# Mutational analysis of a nanobody against leucine-responsive regulatory protein

Target, leucine-responsive regulatory protein: MKTVSAVELDGTDRKMLRLLQQDGRMTNADLARQVALSESACLRRLRALEAAGVVDHYAAVISERAVGLPISVFVTVTLSSQSEAVLTAFEQAVAAAPEVMECYLMTGGADYLLRLVVRDVDDLERVHAKTLTRLPGVHRVSSSVAMRSVVKRGALPV

Starting nanobody, numbered sequentially along the chain: QWQLVESGGGLVQAGGSLRLSCTASGFTISDKNFGWYRQTAGNEREWVAFIEKDGGTVYADSVKGRFTISRDNAKNTVYLQMNSLKPEDTAVYYCATFKKRGGYRVSWGQGTPVTVSS

Predicted complex (target, then binder):
């Protein structure tokens, strides 16, 4: 549970978040103008949102296709052990594998769902053989290649 | 700000032993998990061993029974004792720790080379 969920967002906060999700490089002066606040009031609100963890961080969004990683692969992993040490070792080893973009512990067991980005079919075979099967505690790996991306949103509906 | 420095690598004959050290600066290790990894030329980094903050350990099958990971929180150091070394253990060894920020982020050391001659 995040302690920051106690902060209630008002309409001005929500408008600031909508604007920032479209242009995280916008100046405080521009943001203040668009939400009808002084620059000092806008900055204070923004710093409060950052301190509360509502704004998690800032990052550029890079086109996977443009950088030569056009293939998404969804992988289900079953572990041989449910011990906390094995789960933690698996999760942290996954964090060290740069091909893994997302990893989720799934309900209904200790199975994980991963999304990987790879260059091509040969690259997928390499990642499977040399990365996925060598992760701590891996019992079974099942992979599905995404045929096309239909929707992949960065902006939350606030 | 966080730094990890590996040491203890070198040249050793097959069947020999080495102890690697990973000393942290800029943070205390008492609430952190650590992993040892290794990398040979032309290959991806391979996970070797893992130790939890509370002492739980997990090993890759290729090193079970030969390698032991341990920690000394007072010295801010994590160790990898490598016994019964084989030529295939030749690699650059890296330690890593993990910072949680929306997920885990990895901090790496610079590595210490280990060569096992036959």

All structures and binding effects were computed rather than measured, and await experimental testing.

## 1. R101F and Y104P

The first trial combined R101F and Y104P in the binder's CDR3. R101 had no consistent target contact, whereas Y104 lay against target Q92 and A95. The pair was predicted to diminish binding, leaving the starting design as the incumbent, or running best. No reliable binding pose emerged. Proline removes the aromatic ring and constrains the backbone, a plausible cause, but its effect was not separated from that of R101F.

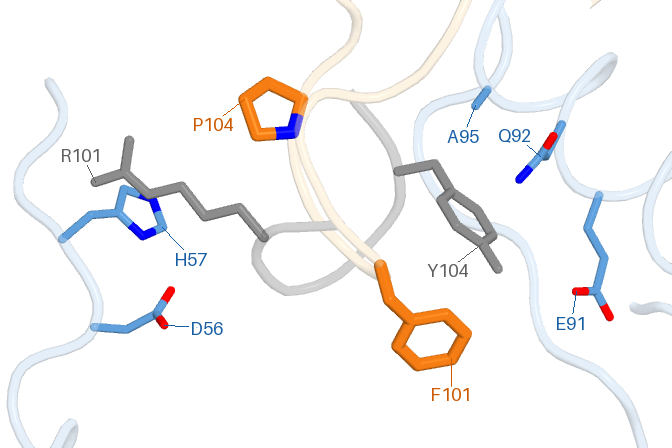
R101F and Y104P overlaid on the earlier pose near target D56, H57, E91, Q92 and A95, with old side chains gray, new ones orange and target residues blue. Dashes in these pictures mark polar contacts in a single prediction; a bond that most other predictions lack is treated as absent in the text.

## 2. F98A

F98A removed a CDR3 ring that rested on target Q92. Predicted affinity was essentially unchanged, and the incumbent was retained. The alanine only grazed Q92, while the backbone of binder A96 gained a hydrogen bond to that residue. Either the ring contributed little or the new bond offset its loss.

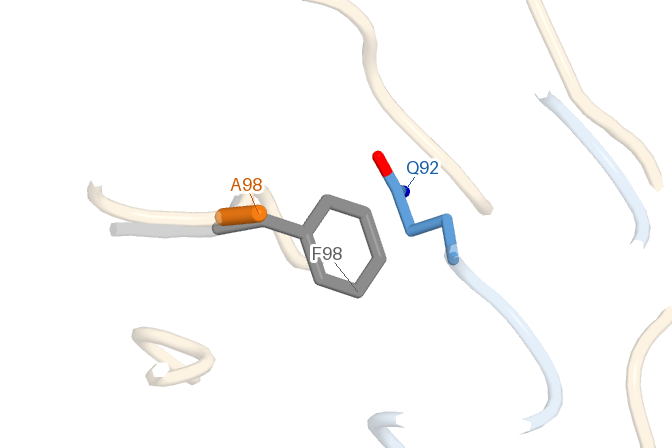
F98A beside target Q92.

## 3. Y104W

Y104W enlarged the CDR3 aromatic residue that contacted target Q92 and A95. The mutation was predicted to boost binding and was carried forward. W104 packed against target E91 and Q92 and formed a hydrogen bond with E91. Elsewhere, binder W47 reached target R134, while binder V58 lost contact with target A85, V86 and A89. The indole probably suited this stretch of helix by combining a broad packing surface with an NH donor for the glutamate.

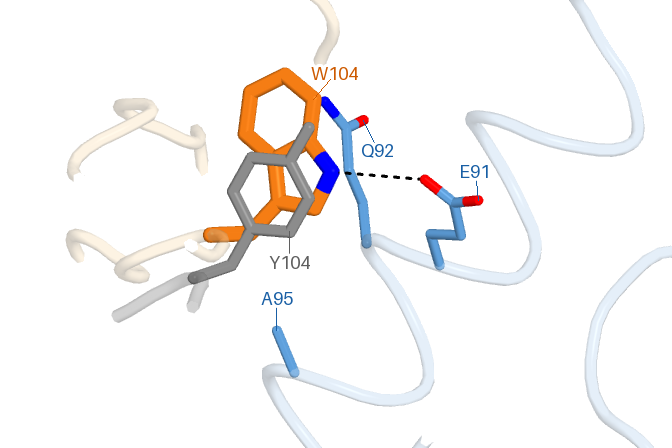
Y104W with target E91, Q92 and A95.

## 4. W104Q

W104Q replaced the tryptophan on target E91 and Q92 with a flexible polar side chain. Predicted affinity decreased sharply, so W104 was kept. The variant could not be placed on the target with confidence. Glutamine can also donate hydrogen bonds, which suggested that a donor alone was insufficient and that the large, rigid ring mattered.

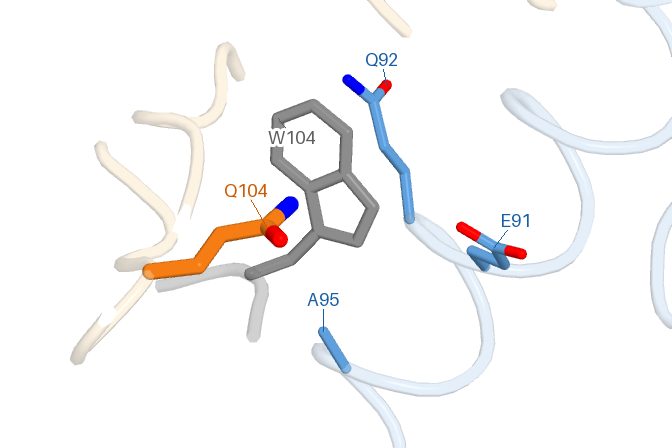
W104Q near target E91, Q92 and A95.

## 5. N33T and E52I

This trial paired N33T in CDR1 with E52I in CDR2. N33 had packed against and hydrogen-bonded to target Q92, and E52 had touched target A85. The combination was computed to be neutral and was not adopted. T33 contacted target T88 and Q92 without the hydrogen bond, and I52 contacted target E84, A85 and T88. Binder W104 lost its interactions with target E91, and binder D54 approached the similarly charged target E84. These costs may have canceled the added packing.

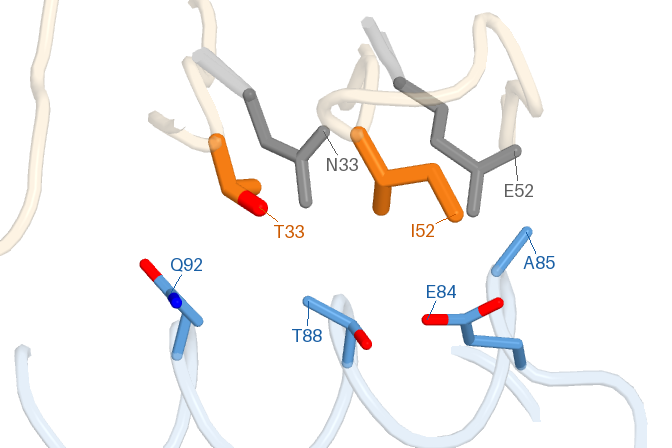
N33T and E52I among target E84, A85, T88 and Q92.

## 6. E52L

E52L exchanged the glutamate resting on target A85 for a hydrophobic residue. By the model, the variant was about as likely to bind as the incumbent, which stayed in place. L52 touched target A85 and T88, and binder V58 regained target A89, but binder W47 lost target R134. Extra nonpolar surface at position 52 apparently offered little net benefit.

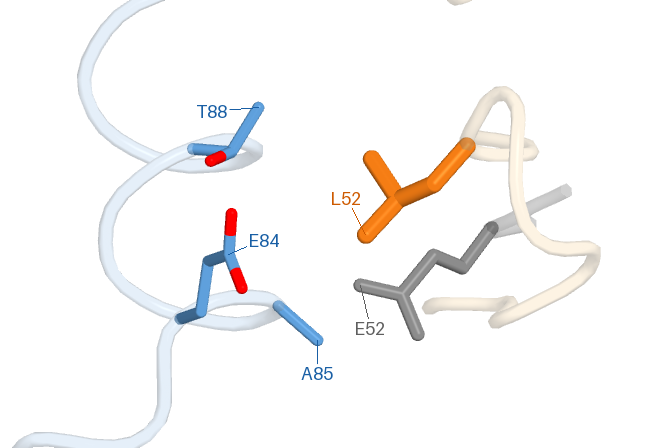
E52L alongside target E84, A85 and T88.

## 7. F50L and F98I

F50L and F98I made two aromatic residues aliphatic. In CDR2, F50 had covered target A89 and Q92, while F98 had also contacted Q92. The mutations were predicted to strongly destabilize the complex and were discarded. No dependable pose was obtained. Because position 98 had tolerated alanine, loss of the F50 ring was the likelier cause, although a branched isoleucine could have imposed its own penalty.

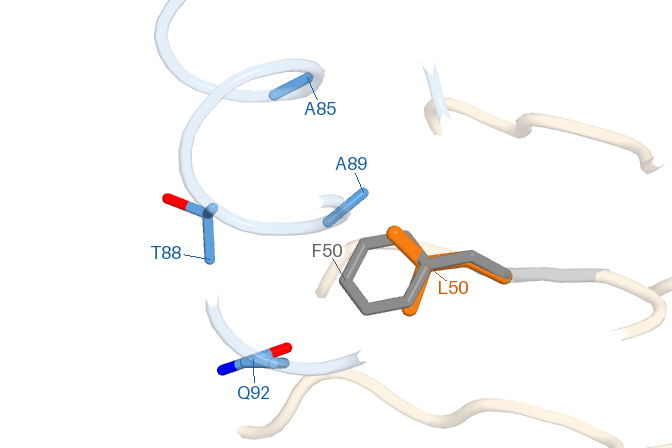
F50L superimposed on the earlier pose, with target A85, T88, A89 and Q92.

## 8. V106F

V106F added bulk where a CDR3 valine sat against target A95 and A96. The mutation was computed to be unfavorable, and valine was retained. The binding geometry became uncertain. Two alanines allow a close approach to the target helix, so there may have been too little room for a phenyl ring.

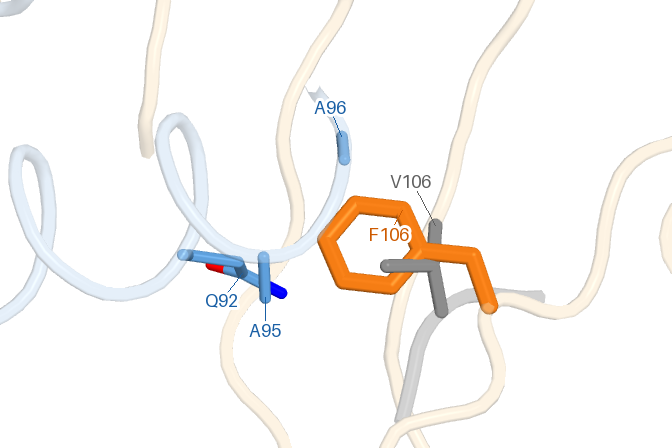
V106F near target Q92, A95 and A96.

## 9. F98E and V106W

F98E introduced a charge at a position touching target Q92, and V106W enlarged the residue facing target A95 and A96. By the model, this variant was far less likely to bind, and the incumbent stood. Its contacts could not be assigned reliably. Crowding by tryptophan would agree with the V106F result, but partial burial of the new carboxylate could also have contributed.

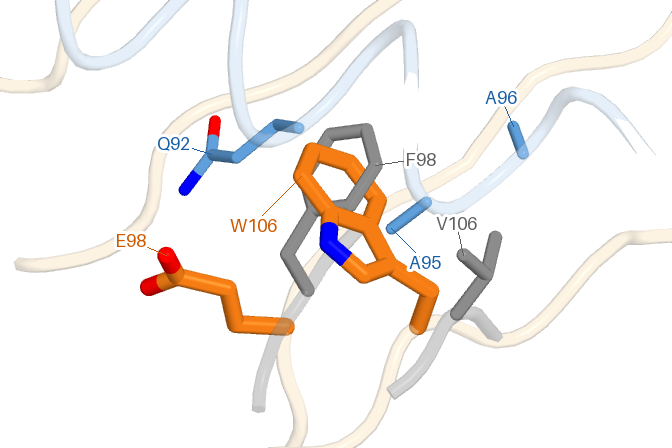
F98E and V106W laid over the earlier pose, with target Q92, A95 and A96.

## 10. V58N and W104P

V58N altered a CDR2 valine then touching target P136, while W104P removed the indole from target E91 and Q92. Together they were predicted to diminish binding greatly, and neither was kept. The model found no convincing arrangement of the complex. Loss of tryptophan could account for this, as with W104Q, although proline's backbone constraint and the polarity of N58 may have added to the damage.

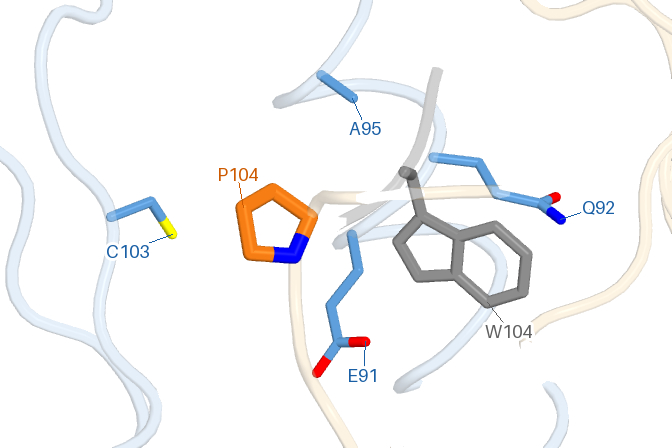
W104P with target E91, Q92, A95 and C103.

## 11. E52L and R105S

E52L was tested again, now with R105S in CDR3. E52 had contacted target A85, and R105 had no persistent partner. Predicted affinity remained about level, leaving the incumbent unchanged. L52 again met target A85 and T88, and S105 made no lasting contact. Binder V58 gained target A85 and A89, while binder N33 lost its hydrogen bond to target Q92 and binder W47 lost target R134. The arginine at position 105 appeared dispensable.

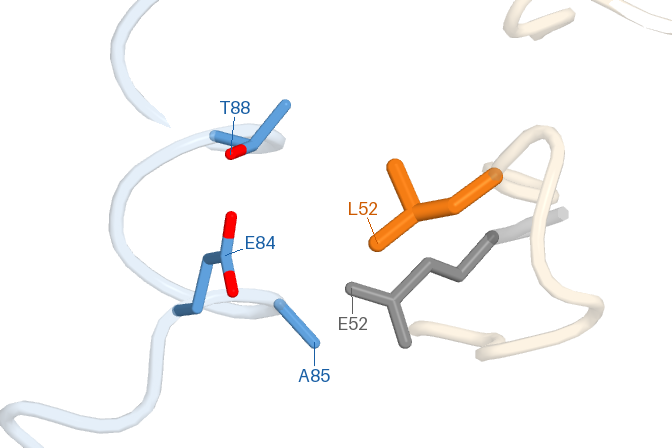
E52L next to target E84, A85 and T88.

## 12. E52N and G56S

Two CDR2 mutations, E52N and G56S, replaced the glutamate on target A85 and a glycine with no regular target contact. The pair was predicted to stabilize the complex, and the variant became the incumbent. N52 lightly touched target A85, T88 and Q92, and S56 just reached A85. Binder V58 gained packing against target A85 and A89, and binder W47 exchanged its packing on target R134 for a hydrogen bond to that residue's backbone. Better seating of CDR2 or removal of a negative charge near target E84 may have helped, but neither mutation could be credited individually.

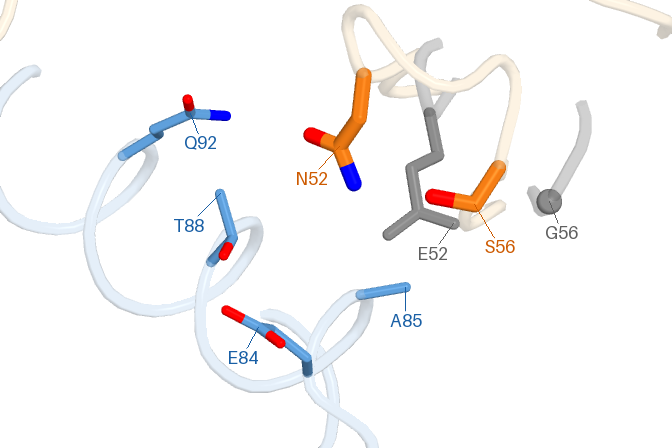
E52N and G56S with target E84, A85, T88 and Q92.

## 13. S56A

S56A removed the hydroxyl from the serine that brushed target A85. Predicted affinity increased, and the mutation joined the incumbent. A56 still made only marginal contact with A85. Binder E46 gained target R134, binder F50 gained target T88 while losing target A93 and P136, and the hydrogen bond from binder W47 to R134 disappeared. A methyl group may suit the neighboring alanine better than a hydroxyl does, but the local contacts did not clearly explain the gain.

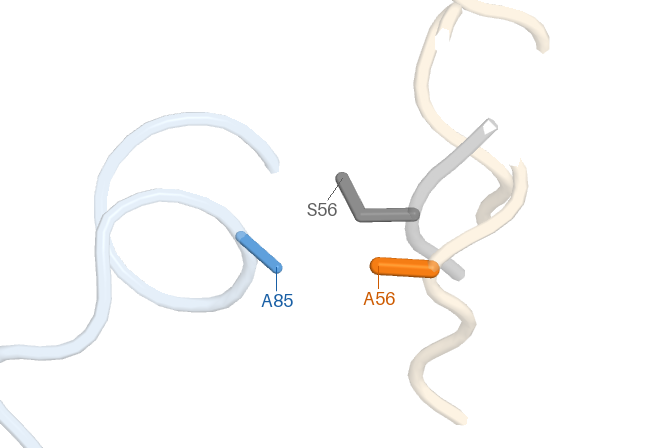
S56A beside target A85.

## 14. K100R

K100R exchanged one basic residue for another at a CDR3 position without sustained target contact. The mutation was computed to be neutral and was not retained. Arginine likewise found no stable partner, consistent with a position outside the interface.

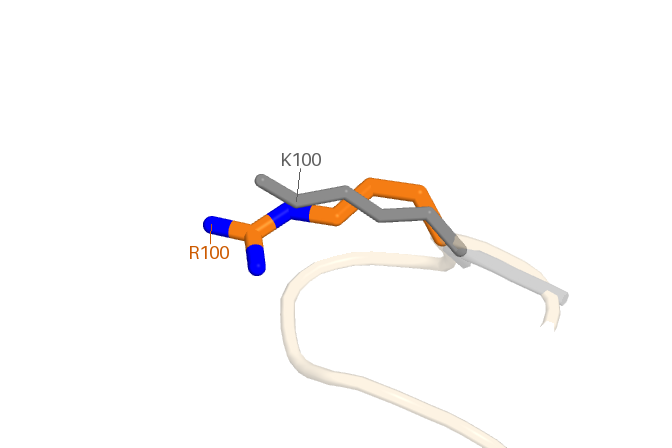
K100R, with no target residue close enough to be drawn.

## 15. V106P

V106P placed proline at the position that packed against target A95 and A96. Predicted binding was little changed, so valine remained. P106 only skimmed A95, and binder N33 lost its hydrogen bond to target Q92. However, binder E44 and F50 gained target P98 and A85, respectively, and binder W104 recovered a hydrogen bond to target E91 that had lapsed in the incumbent. Proline's compact size may explain why it was tolerated where phenylalanine was not.

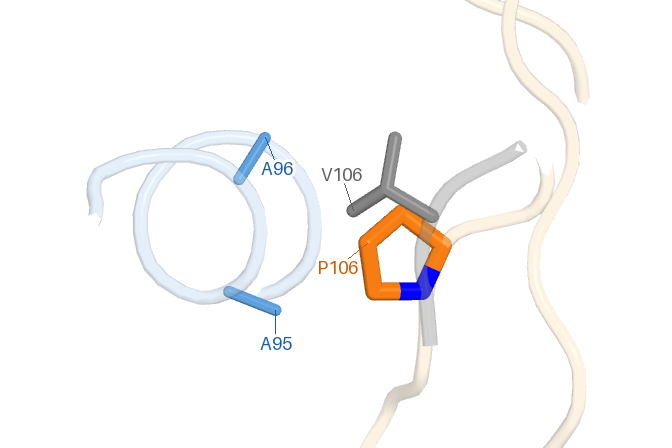
V106P with target A95 and A96.

## 16. F50D

F50D substituted a short acidic side chain for the ring lying on target T88 and A89. The mutation was computed to be highly unfavorable and was rejected. No well-defined pose remained. Aspartate probably both removed hydrophobic packing and placed a charge against a surface unable to compensate for it.

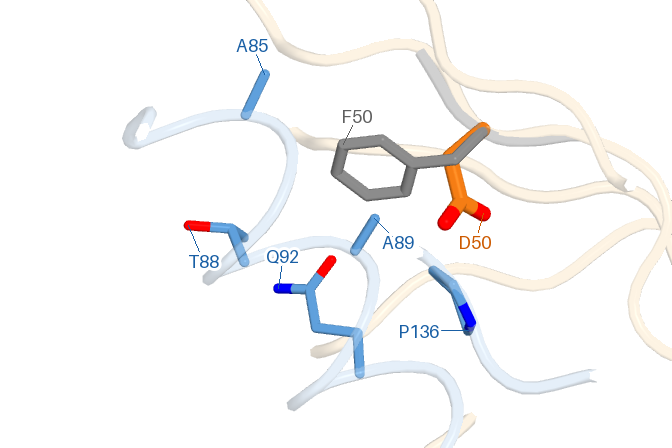
F50D overlaid on the earlier pose, with target A85, T88, A89, Q92 and P136.

## 17. V58E

V58E introduced a carboxylate where valine contacted target A85, V86 and A89. The variant was less likely to bind, by the model, and the incumbent was kept. E58 made only glancing contact with V86 and A89, and binder E46 lost target R134. This nonpolar patch offered no partner for a charge, which likely explained its preference for valine.

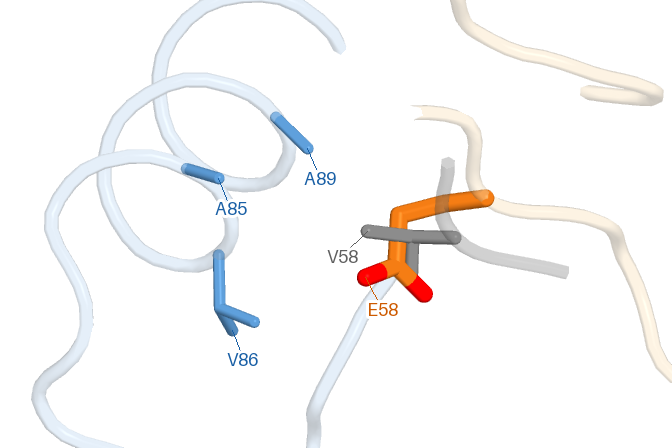
V58E near target A85, V86 and A89.

## 18. N33D

N33D converted the CDR1 amide that hydrogen-bonded to target Q92 into a carboxylate of similar size. The mutation was predicted to boost binding and was adopted. D33 kept the hydrogen bond and added packing against Q92. Binder F50 gained target A85 and binder W104 regained its hydrogen bond to target E91, while binder V106 lost target A95. Aspartate may accept a stronger hydrogen bond from glutamine while preserving the shape of asparagine.

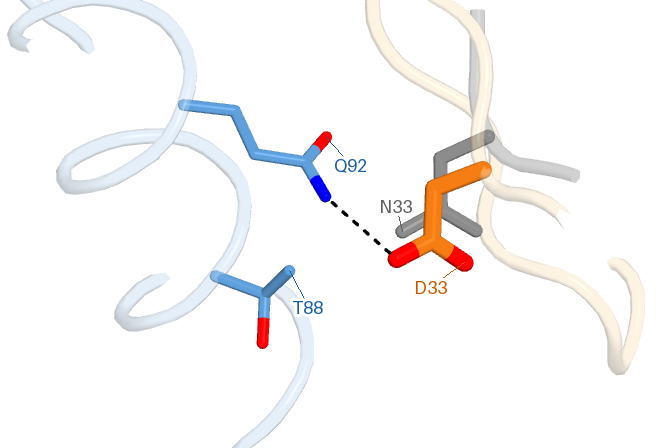
N33D with target T88 and Q92.

## Final design and interface preferences

The best design carried N33D, E52N, G56A (reached through serine) and Y104W. Its predicted affinity was far greater than that of the starting nanobody, and its interface was modelled with moderate confidence.

Final sequence: QWQLVESGGGLVQAGGSLRLSCTASGFTISDKDFGWYRQTAGNEREWVAFINKDGATVYADSVKGRFTISRDNAKNTVYLQMNSLKPEDTAVYYCATFKKRGGWRVSWGQGTPVTVSS

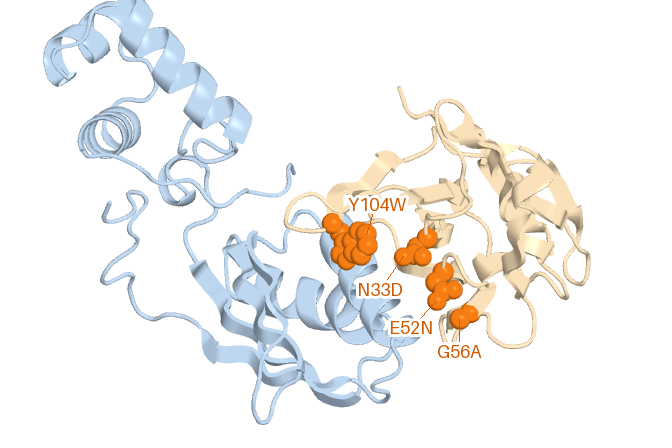
The final complex, with the target pale blue, the binder pale orange and side chains that differ from the start shown as orange spheres.

The predictions favored a binder that covered the target's alanine-rich helix from A85 to A96 with hydrophobic side chains and supplied hydrogen-bond partners for target E91 and Q92. Those polar residues were best served by tryptophan at binder position 104 and aspartate at 33. Nonpolar packing favored phenylalanine at 50 and valine at 58 around target A85 and A89, with a compact residue at 106 facing target A96. The binder's framework aromatics Y37, W47 and W108 together covered target A93, A96 and P136, although they were never varied.

At the CDR2 edge, the model preferred asparagine at 52 together with alanine at 56, whereas hydrophobic residues at 52 brought no net gain. Binder positions 98, 100 and 105 tolerated alanine, arginine and serine, respectively. The predictions argued against removing the rings at 50 or 104, placing bulky aromatics at 106, or putting acidic residues at 50 or 58, where they would face largely nonpolar target surface.